Side-chain changes in a minibinder against an ABC transporter ATPase

The target is an ABC transporter ATPase from Ornithobacterium rhinotracheale, or possibly one domain of it: MISEYFTTFPPEARLWIFMGERSFSPEEEKFIDEKLNNFLPEWNAHGKEMKAEFKILYHQFIVLVADESFTVASGCSIDSLTRVFKSLEQDLNLKLTNRMLIPFKADDKIETLTLKAFSQAVKNKEISSETIVFDNSVANLQDFRQKWELPLAQSWAKKFL

The starting binder has 63 residues: NEEEKYAFMDMIDEAFTSDDKEIILALQRYIITEIAQSSGERKKMLEMILEVHLYFYKPWMNF

Structure prediction before any mutation:
């Protein structure tokens, strides 16, 4: 499924994941799509355009990839990426960064819990070793394809068990 | 100790909510130091705490 995304990018392509504090409405997804499609053609580092693409997944994650084989992201290019996402947060009145929420699948839906609530849910067996948990800390395309969603027992969060 | 685990989770939440690099890094160093001075179940709990800190820290570093 996710192996079908970003097929023109190398496995070492740099990757960012932004997660909404809740799922996006169709209107919010359209707004995000328009804003990012306007931003990406102008996004550059060292005076050179960045090759980049994004996808909105599960109505809650924005996954952005950049091919750094020609132009490596600079501090200025990262600053501009940060600014467009801060602008999105303001326009949507919706947090996309700096949220202390742990994402997982429940009944084919994305659920999020705070650290304490997640820990309690695992202790109480409400979340099992087989529950799919997301690793939004993955930073390249290869790790996204292999590690972004895994059963809890094999995930970044396995020590909660 | 569940109380200590939750206290560390509160510290992580407060550190990242502050959005202050020095506070976030100071907490990371504190957790690593406590791991080095711990054994058994406490060490396992602190290792989990470090994984949680790193989970939020890595994306935070992307600015």
């Amino acid at each position: 499924m996710i192996s079908e995304y970003f097929t023109t990018f190398p496995p070492e392509a740099r990757l960012w994941i932004f997660m909404g504090e809740r799922s996006f409405s169709p209107e919010e997804e359209k707004f995000i799509d328009e804003k990012l499609n306007n931003f990406l053609p102008e996004w550059n580092a060292h005076g050179k355009e960045m090759k980049a693409e994004f996808k909105i997944l599960y109505h809650q994650f924005i996954v952005l990839v950049a091919d750094e084989s020609f132009t490596v992201a600079s501090g200025c290019s990262i600053d501009s990426l940060t600014r467009v996402f801060k602008s999105l947060e303001q326009d949507l009145n919706l947090k996309l960064t700096n949220r202390m929420l742990i994402p997982f699948k429940a009944d084919d839906k994305i659920e999020t819990l705070t650290l304490k609530a997640f820990s309690q849910a695992v202790k109480n067996k409400e979340i099992s070793s087989e529950t799919i948990v997301f690793d939004n800390s993955v930073a390249n395309l290869q790790d996204f394809r292999q590690k972004w969603e895994l059963p809890l027992a094999q995930s970044w969060a396995k020590k909660f068990l | 100790n569940e109380e200590e685990k939750y206290a560390f989770m509160d510290m992580i939440d407060e550190a990242f909510t502050s959005d202050d690099k020095e506070i976030i890094l100071a907490l990371q160093r504190y957790i690593i130091t406590e791991i080095a001075q711990s054994s058994g179940e406490r060490k396992k709990m602190l290792e989990m705490i470090l994984e949680v800190h790193l989970y939020f820290y890595k994306p935070w570093m992307n600015f």

The target site combines nonpolar residues (Met100, Leu115, Trp156, Phe160), basic residues (Arg99, Lys116, Lys123, Lys159) and a polar stretch from Asp135 to Ser137. The binder faces it with helices 1 and 3. None of these binders has been made or tested, and all structures and binding effects are computed. Each design is built on and compared with the template, the best design so far, which at first is the starting binder.

Problem. Tell me if Y6Q compromises binding.

Solution. Yes, predicted binding is severely compromised. In the template, Tyr6 of helix 1 lies against target Lys116, whereas the glutamine design cannot be placed reliably on the target. A broad ring may cover the lysine's hydrocarbon stem better than a flexible amide does.

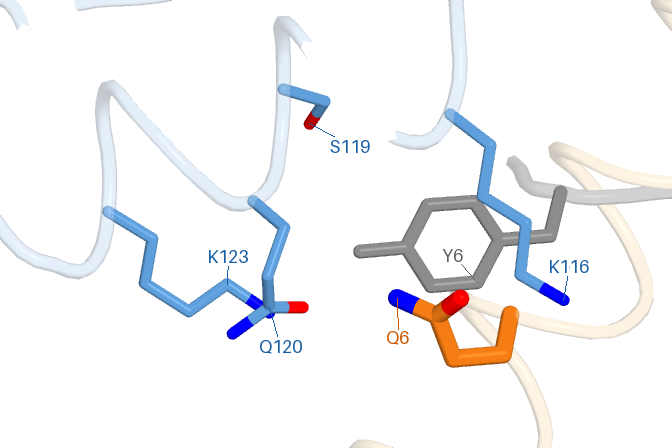
Y6Q, with the old side chain gray, the new one orange, and target Lys116, Ser119, Gln120 and Lys123 blue. Each close-up shows one of several predicted models, with close polar atoms joined by dashes; the text follows the consensus of the predictions, so the two can differ.

Problem. Classify the effect of D13Y+Y55L on binding as increased, decreased or unchanged.

Solution. Greatly decreased, by prediction. Binder Asp13 touches target Met100. Binder Tyr55, in helix 3, meets target Asp135, Asn136 and Trp156 and hydrogen-bonds to the backbone of Phe134 and Asn136. Leucine's side chain cannot form such bonds, but with two changes and no trustworthy complex, this design cannot assign blame.

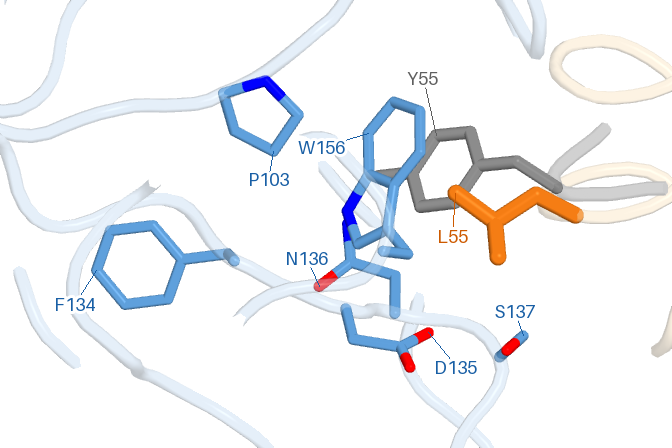
Y55L beside target Phe134, Asp135, Asn136 and Trp156.

Problem. If the D10S+D13Y design were made, would it lose grip on the target?

Solution. Yes, its grip is expected to loosen sharply, and no dependable placement emerges. Serine cannot keep the salt bridge from binder Asp10 to target Lys116. However, the bulky tyrosine near target Met100 is shared with the previous design and might explain both losses.

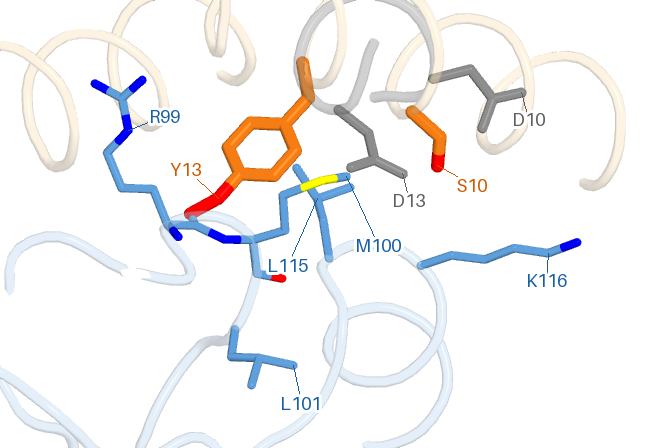
D10S+D13Y near target Met100, Leu115 and Lys116.

Problem. Would V52E bind any differently from the template?

Solution. Yes, far more weakly in the prediction. Binder Val52, in helix 3, nestles against target Leu115 and Phe160. The new arrangement is uncertain, but a charge between these nonpolar side chains would probably lose its water without gaining a partner.

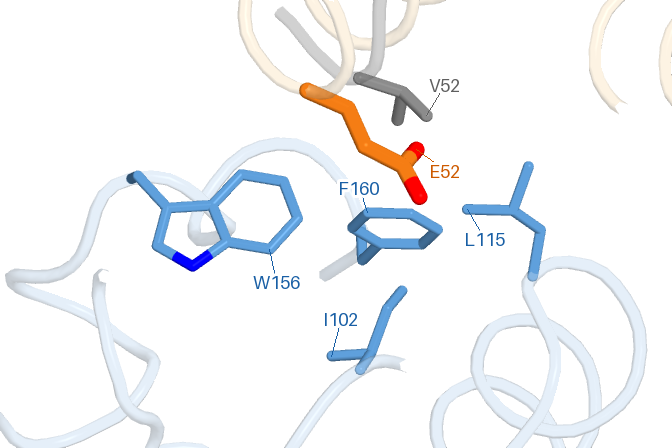
V52E laid onto the template's pose, near target Leu115 and Phe160.

Problem. What happens to binding when the binder carries F56V?

Solution. Predicted binding deteriorates. Binder Phe56, in helix 3, touches target Arg99, Met100 and Leu115, while valine reaches only the first two. Binder Ile12 gains a contact with Met100, which apparently does not make up for the missing ring.

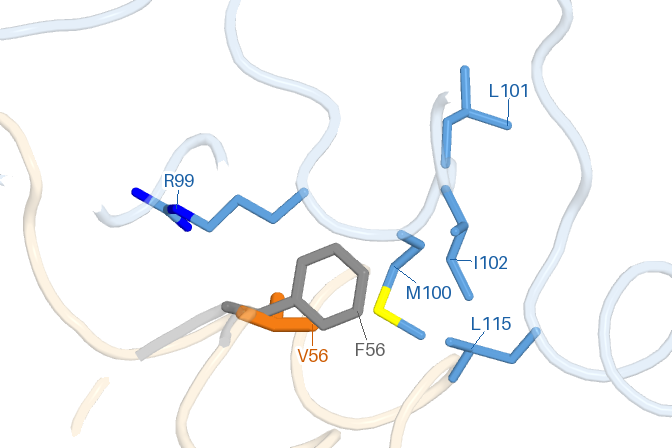
F56V among target Arg99, Met100 and Leu115.

Problem. Tell me if M48H compromises binding.

Solution. Yes, computed binding suffers badly, and the binder's position becomes unclear. Its Met48, in helix 3, rests on target Lys159 and Phe160. Histidine is more polar and less pliable, which may suit that surface poorly.

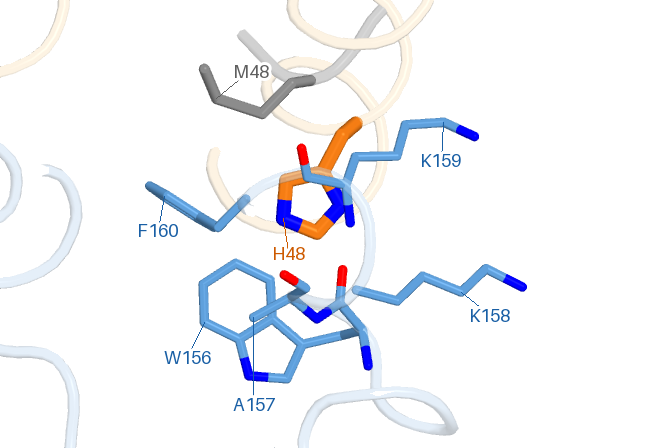
M48H laid onto the template's pose, beside target Lys159 and Phe160.

Problem. Classify the effect of M9V+I12V on binding as increased, decreased or unchanged.

Solution. Steeply decreased, in the model. Binder Met9 spans target Leu115, Lys116 and Ser119, and binder Ile12 also meets Leu115. The shorter valines may leave gaps under helix 1, though no reliable structure confirms this and their effects cannot be separated.

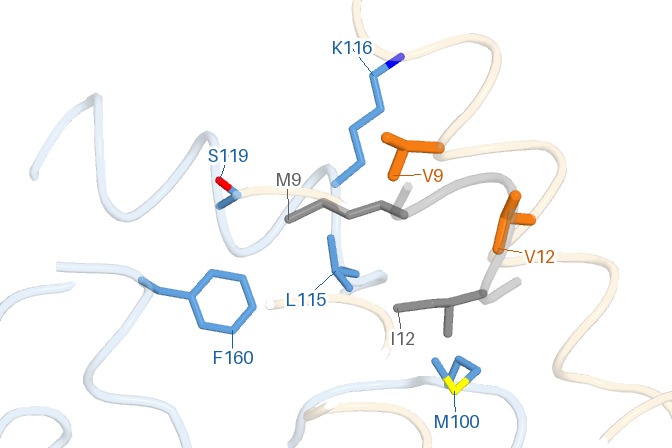
M9V+I12V facing target Leu115, Lys116 and Ser119.

Problem. If the F56D design were made, would it lose grip?

Solution. Yes, its predicted grip loosens drastically, leaving no credible bound arrangement. Aspartate might seem a partner for target Arg99, but the ring it replaces also covers target Met100 and Leu115. It fares worse than valine, suggesting that charge adds to the cost of shrinking this side chain.

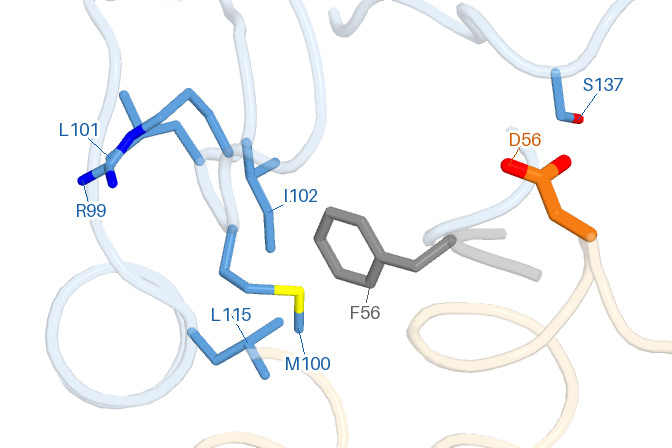
F56D laid onto the template's pose, near target Arg99, Met100 and Leu115.

Problem. Would D13I bind any differently from the template?

Solution. Yes, it is predicted to bind much more weakly, with no settled placement. A nonpolar residue looks a natural neighbor for target Met100, so the one contact made by binder Asp13 does not explain the loss.

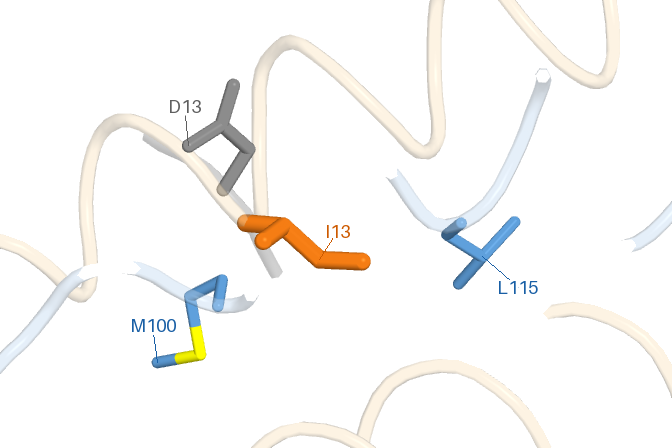
D13I beside target Met100 and Leu115.

Problem. What happens to binding when the binder carries E47H?

Solution. Modelled binding deteriorates greatly, and the complex becomes uncertain. Binder Glu47, in helix 3, lies against target Lys159. Although they form no salt bridge, a mostly neutral histidine may forfeit a looser attraction between opposite charges.

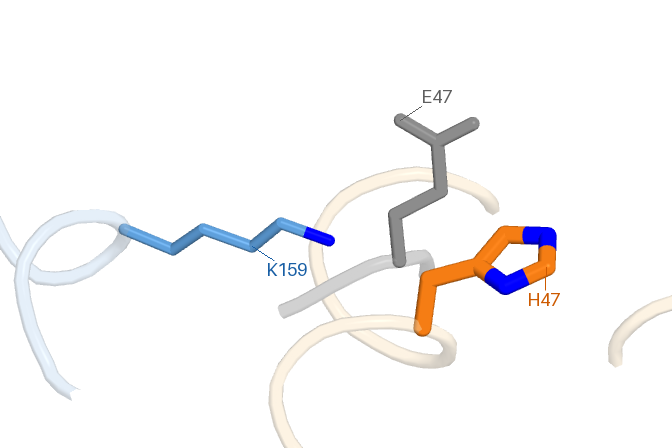
E47H beside target Lys159.

Problem. Tell me if K58E+F63K compromises binding.

Solution. Yes, heavily, according to the prediction. Binder Lys58 touches target Ser137, and the binder's terminal Phe63 only grazes target Ile78 and Thr82. One change reverses a charge and the other replaces a ring with a charge, but these light contacts do not explain the loss, and the new geometry is unreliable.

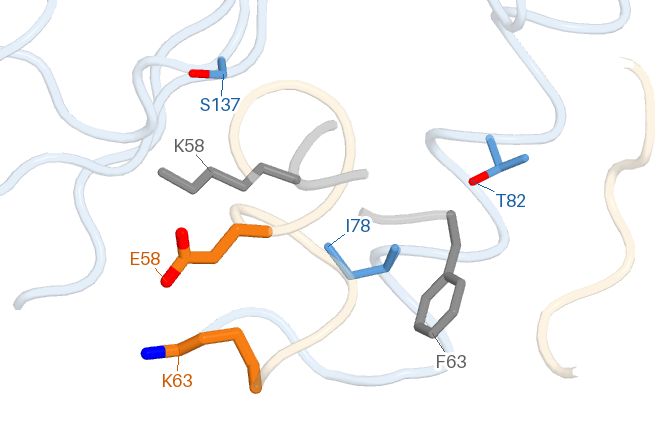
K58E+F63K laid onto the template's pose, with target Ile78, Thr82 and Ser137.

Problem. Classify the effect of F56Y on binding as increased, decreased or unchanged.

Solution. Greatly increased, by prediction, and this design becomes the template. Tyrosine keeps the ring and adds a hydroxyl, yet of the three target neighbors it retains only Met100. Binder Tyr6 gains target Ser119 and Gln120, and binder Val52 gains target Lys159. Meanwhile, binder Met48 leaves target Phe160, and binder Lys58 and Pro59 draw away from target Ser137. The binder seems to settle differently, though the contacts do not clearly explain the gain.

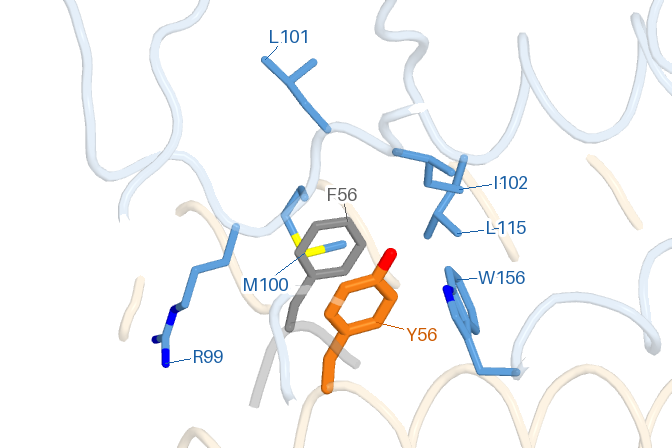
F56Y among target Arg99, Met100 and Leu115.

Problem. If D13Y were made on this template, would it lose grip?

Solution. Yes, the computed grip loosens greatly. Replacing binder Asp13, beside target Met100, again leaves no convincing complex, so D13Y alone could account for the two earlier losses involving it. Since isoleucine also fares badly, aspartate's small size or its negative charge near a basic site may matter.

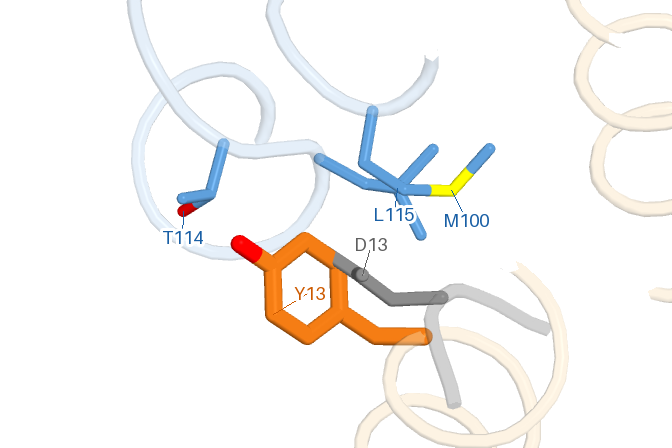
D13Y near target Met100, Thr114 and Leu115.

Problem. Would P59Y bind any differently from the template?

Solution. Yes, far more strongly in the prediction, so the template now carries F56Y+P59Y. Binder Pro59, late in helix 3, only brushes target Arg99 and Ser137. Tyrosine lies against both and Asn136, and hydrogen-bonds to the backbone of target Ile17. Binder Tyr56 also gains contact with target Arg99 and a hydrogen bond to the Met100 backbone. Longer reach probably helps, and removing proline may steady the helix.

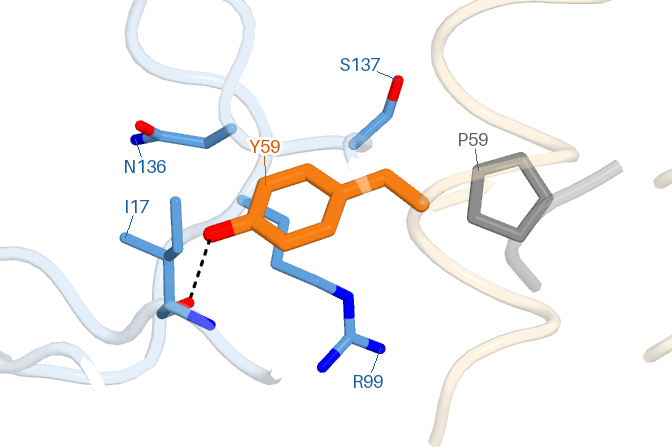
P59Y with target Ile17, Arg99, Asn136 and Ser137.

Problem. What happens to binding when the binder carries M48F+Y56F?

Solution. Predicted binding improves, and both changes enter the template. Binder Phe48 reaches target Phe160 as well as Lys159, where methionine meets only the lysine. Binder Phe56 gives up target Arg99 and the backbone hydrogen bond, sitting against nonpolar Met100, Ile102 and Leu115. Elsewhere, binder Met9 reaches target Phe160, binder Asp19 forms a salt bridge with target Arg99, and binder Tyr55 hydrogen-bonds to target Asp135. Better nonpolar fit is a plausible cause, but neither change can be credited alone.

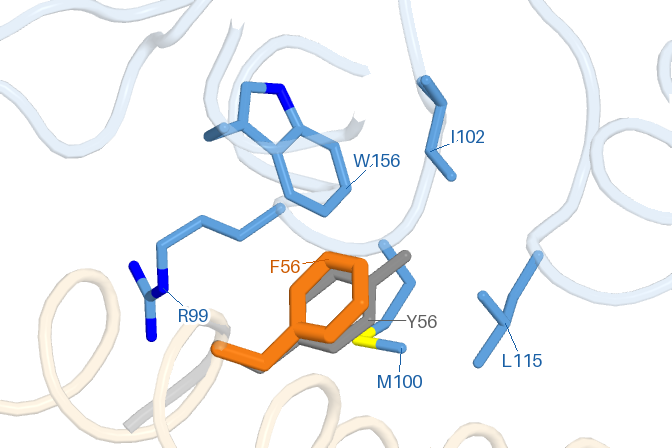
Y56F among target Met100, Ile102 and Leu115.

Problem. Tell me if M9N compromises binding.

Solution. Yes, modelled binding is compromised. Binder Met9 touches target Leu115, Lys116, Ser119 and Phe160, and asparagine keeps only the first two. A short, polar side chain probably fills this space less well. Farther away, binder Lys58 loses a hydrogen bond to target Ser137, and binder Asn62 parts from target Ala139.

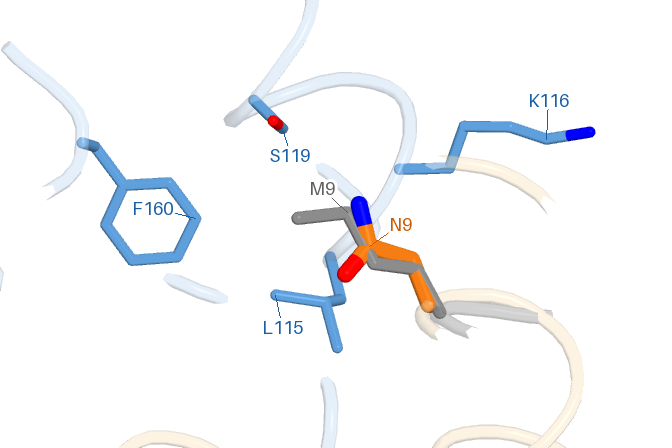
M9N facing target Leu115, Lys116, Ser119 and Phe160.

Problem. Classify the effect of S38A+Y55H on binding as increased, decreased or unchanged.

Solution. Essentially unchanged, by prediction, and the template stays. Binder position 38 lies in a loop and has no lasting target contact in either form. Binder His55 keeps target Trp156 but loses tyrosine's contacts with Asp135 and Ser137, including the hydrogen bond to Asp135. A new contact between binder Phe56 and target Trp156 may compensate.

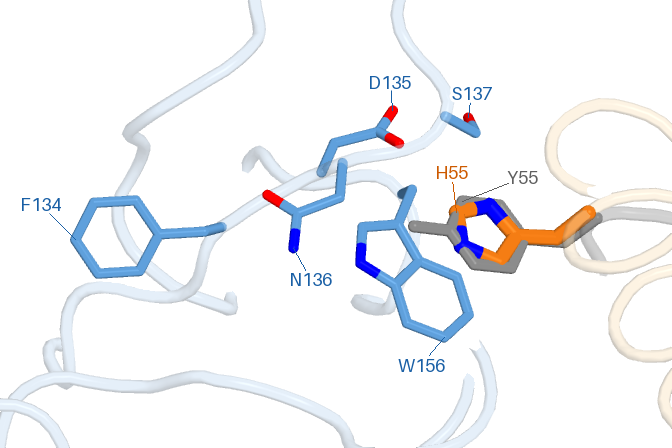
Y55H beside target Asp135, Ser137 and Trp156.

Problem. If the D10E design were made, would it lose grip?

Solution. No, its expected grip stays about the same, and the change is not kept. Glutamate preserves the salt bridge to target Lys116, so either acid seems to serve. Binder Lys58 loses its hydrogen bond to target Ser137 without evident cost.

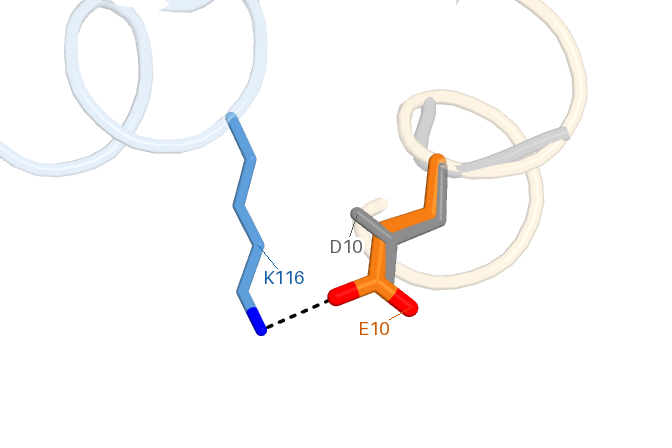
D10E beside target Lys116.

The best design overall carries M48F+P59Y, with position 56 back at phenylalanine. Its interface is modelled with confidence, and it is predicted to bind far better than the start: NEEEKYAFMDMIDEAFTSDDKEIILALQRYIITEIAQSSGERKKMLEFILEVHLYFYKYWMNF

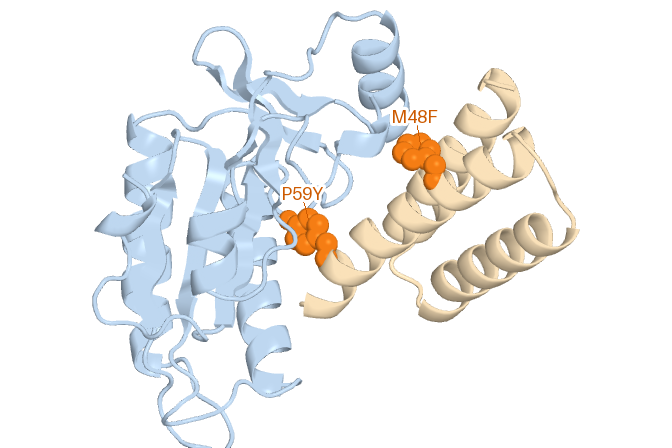
The final complex, with the target pale blue, the binder pale orange and the M48F+P59Y side chains as orange spheres.

The predictions favor a nonpolar center, with binder Met9, Ile12, Phe48, Val52 and an aromatic residue at 56 covering target Met100, Ile102, Leu115 and Phe160. The choice between tyrosine and phenylalanine at 56 may depend on the other changes present. Nearby, they favor binder Tyr59, reaching target Arg99 and the Ile17 backbone. Binder position 55 accepts tyrosine or, at least alongside S38A, histidine against target Trp156.

Around that center, the predictions favor binder Tyr6 and either acid at 10 against target Lys116, binder Glu47 near target Lys159, and binder Asp13 beside target Met100. They argue against a negative charge at binder positions 52 or 56, small side chains at 9 or 56, glutamine at 6, histidine at 47 or 48, isoleucine or tyrosine at 13, and the pair K58E+F63K.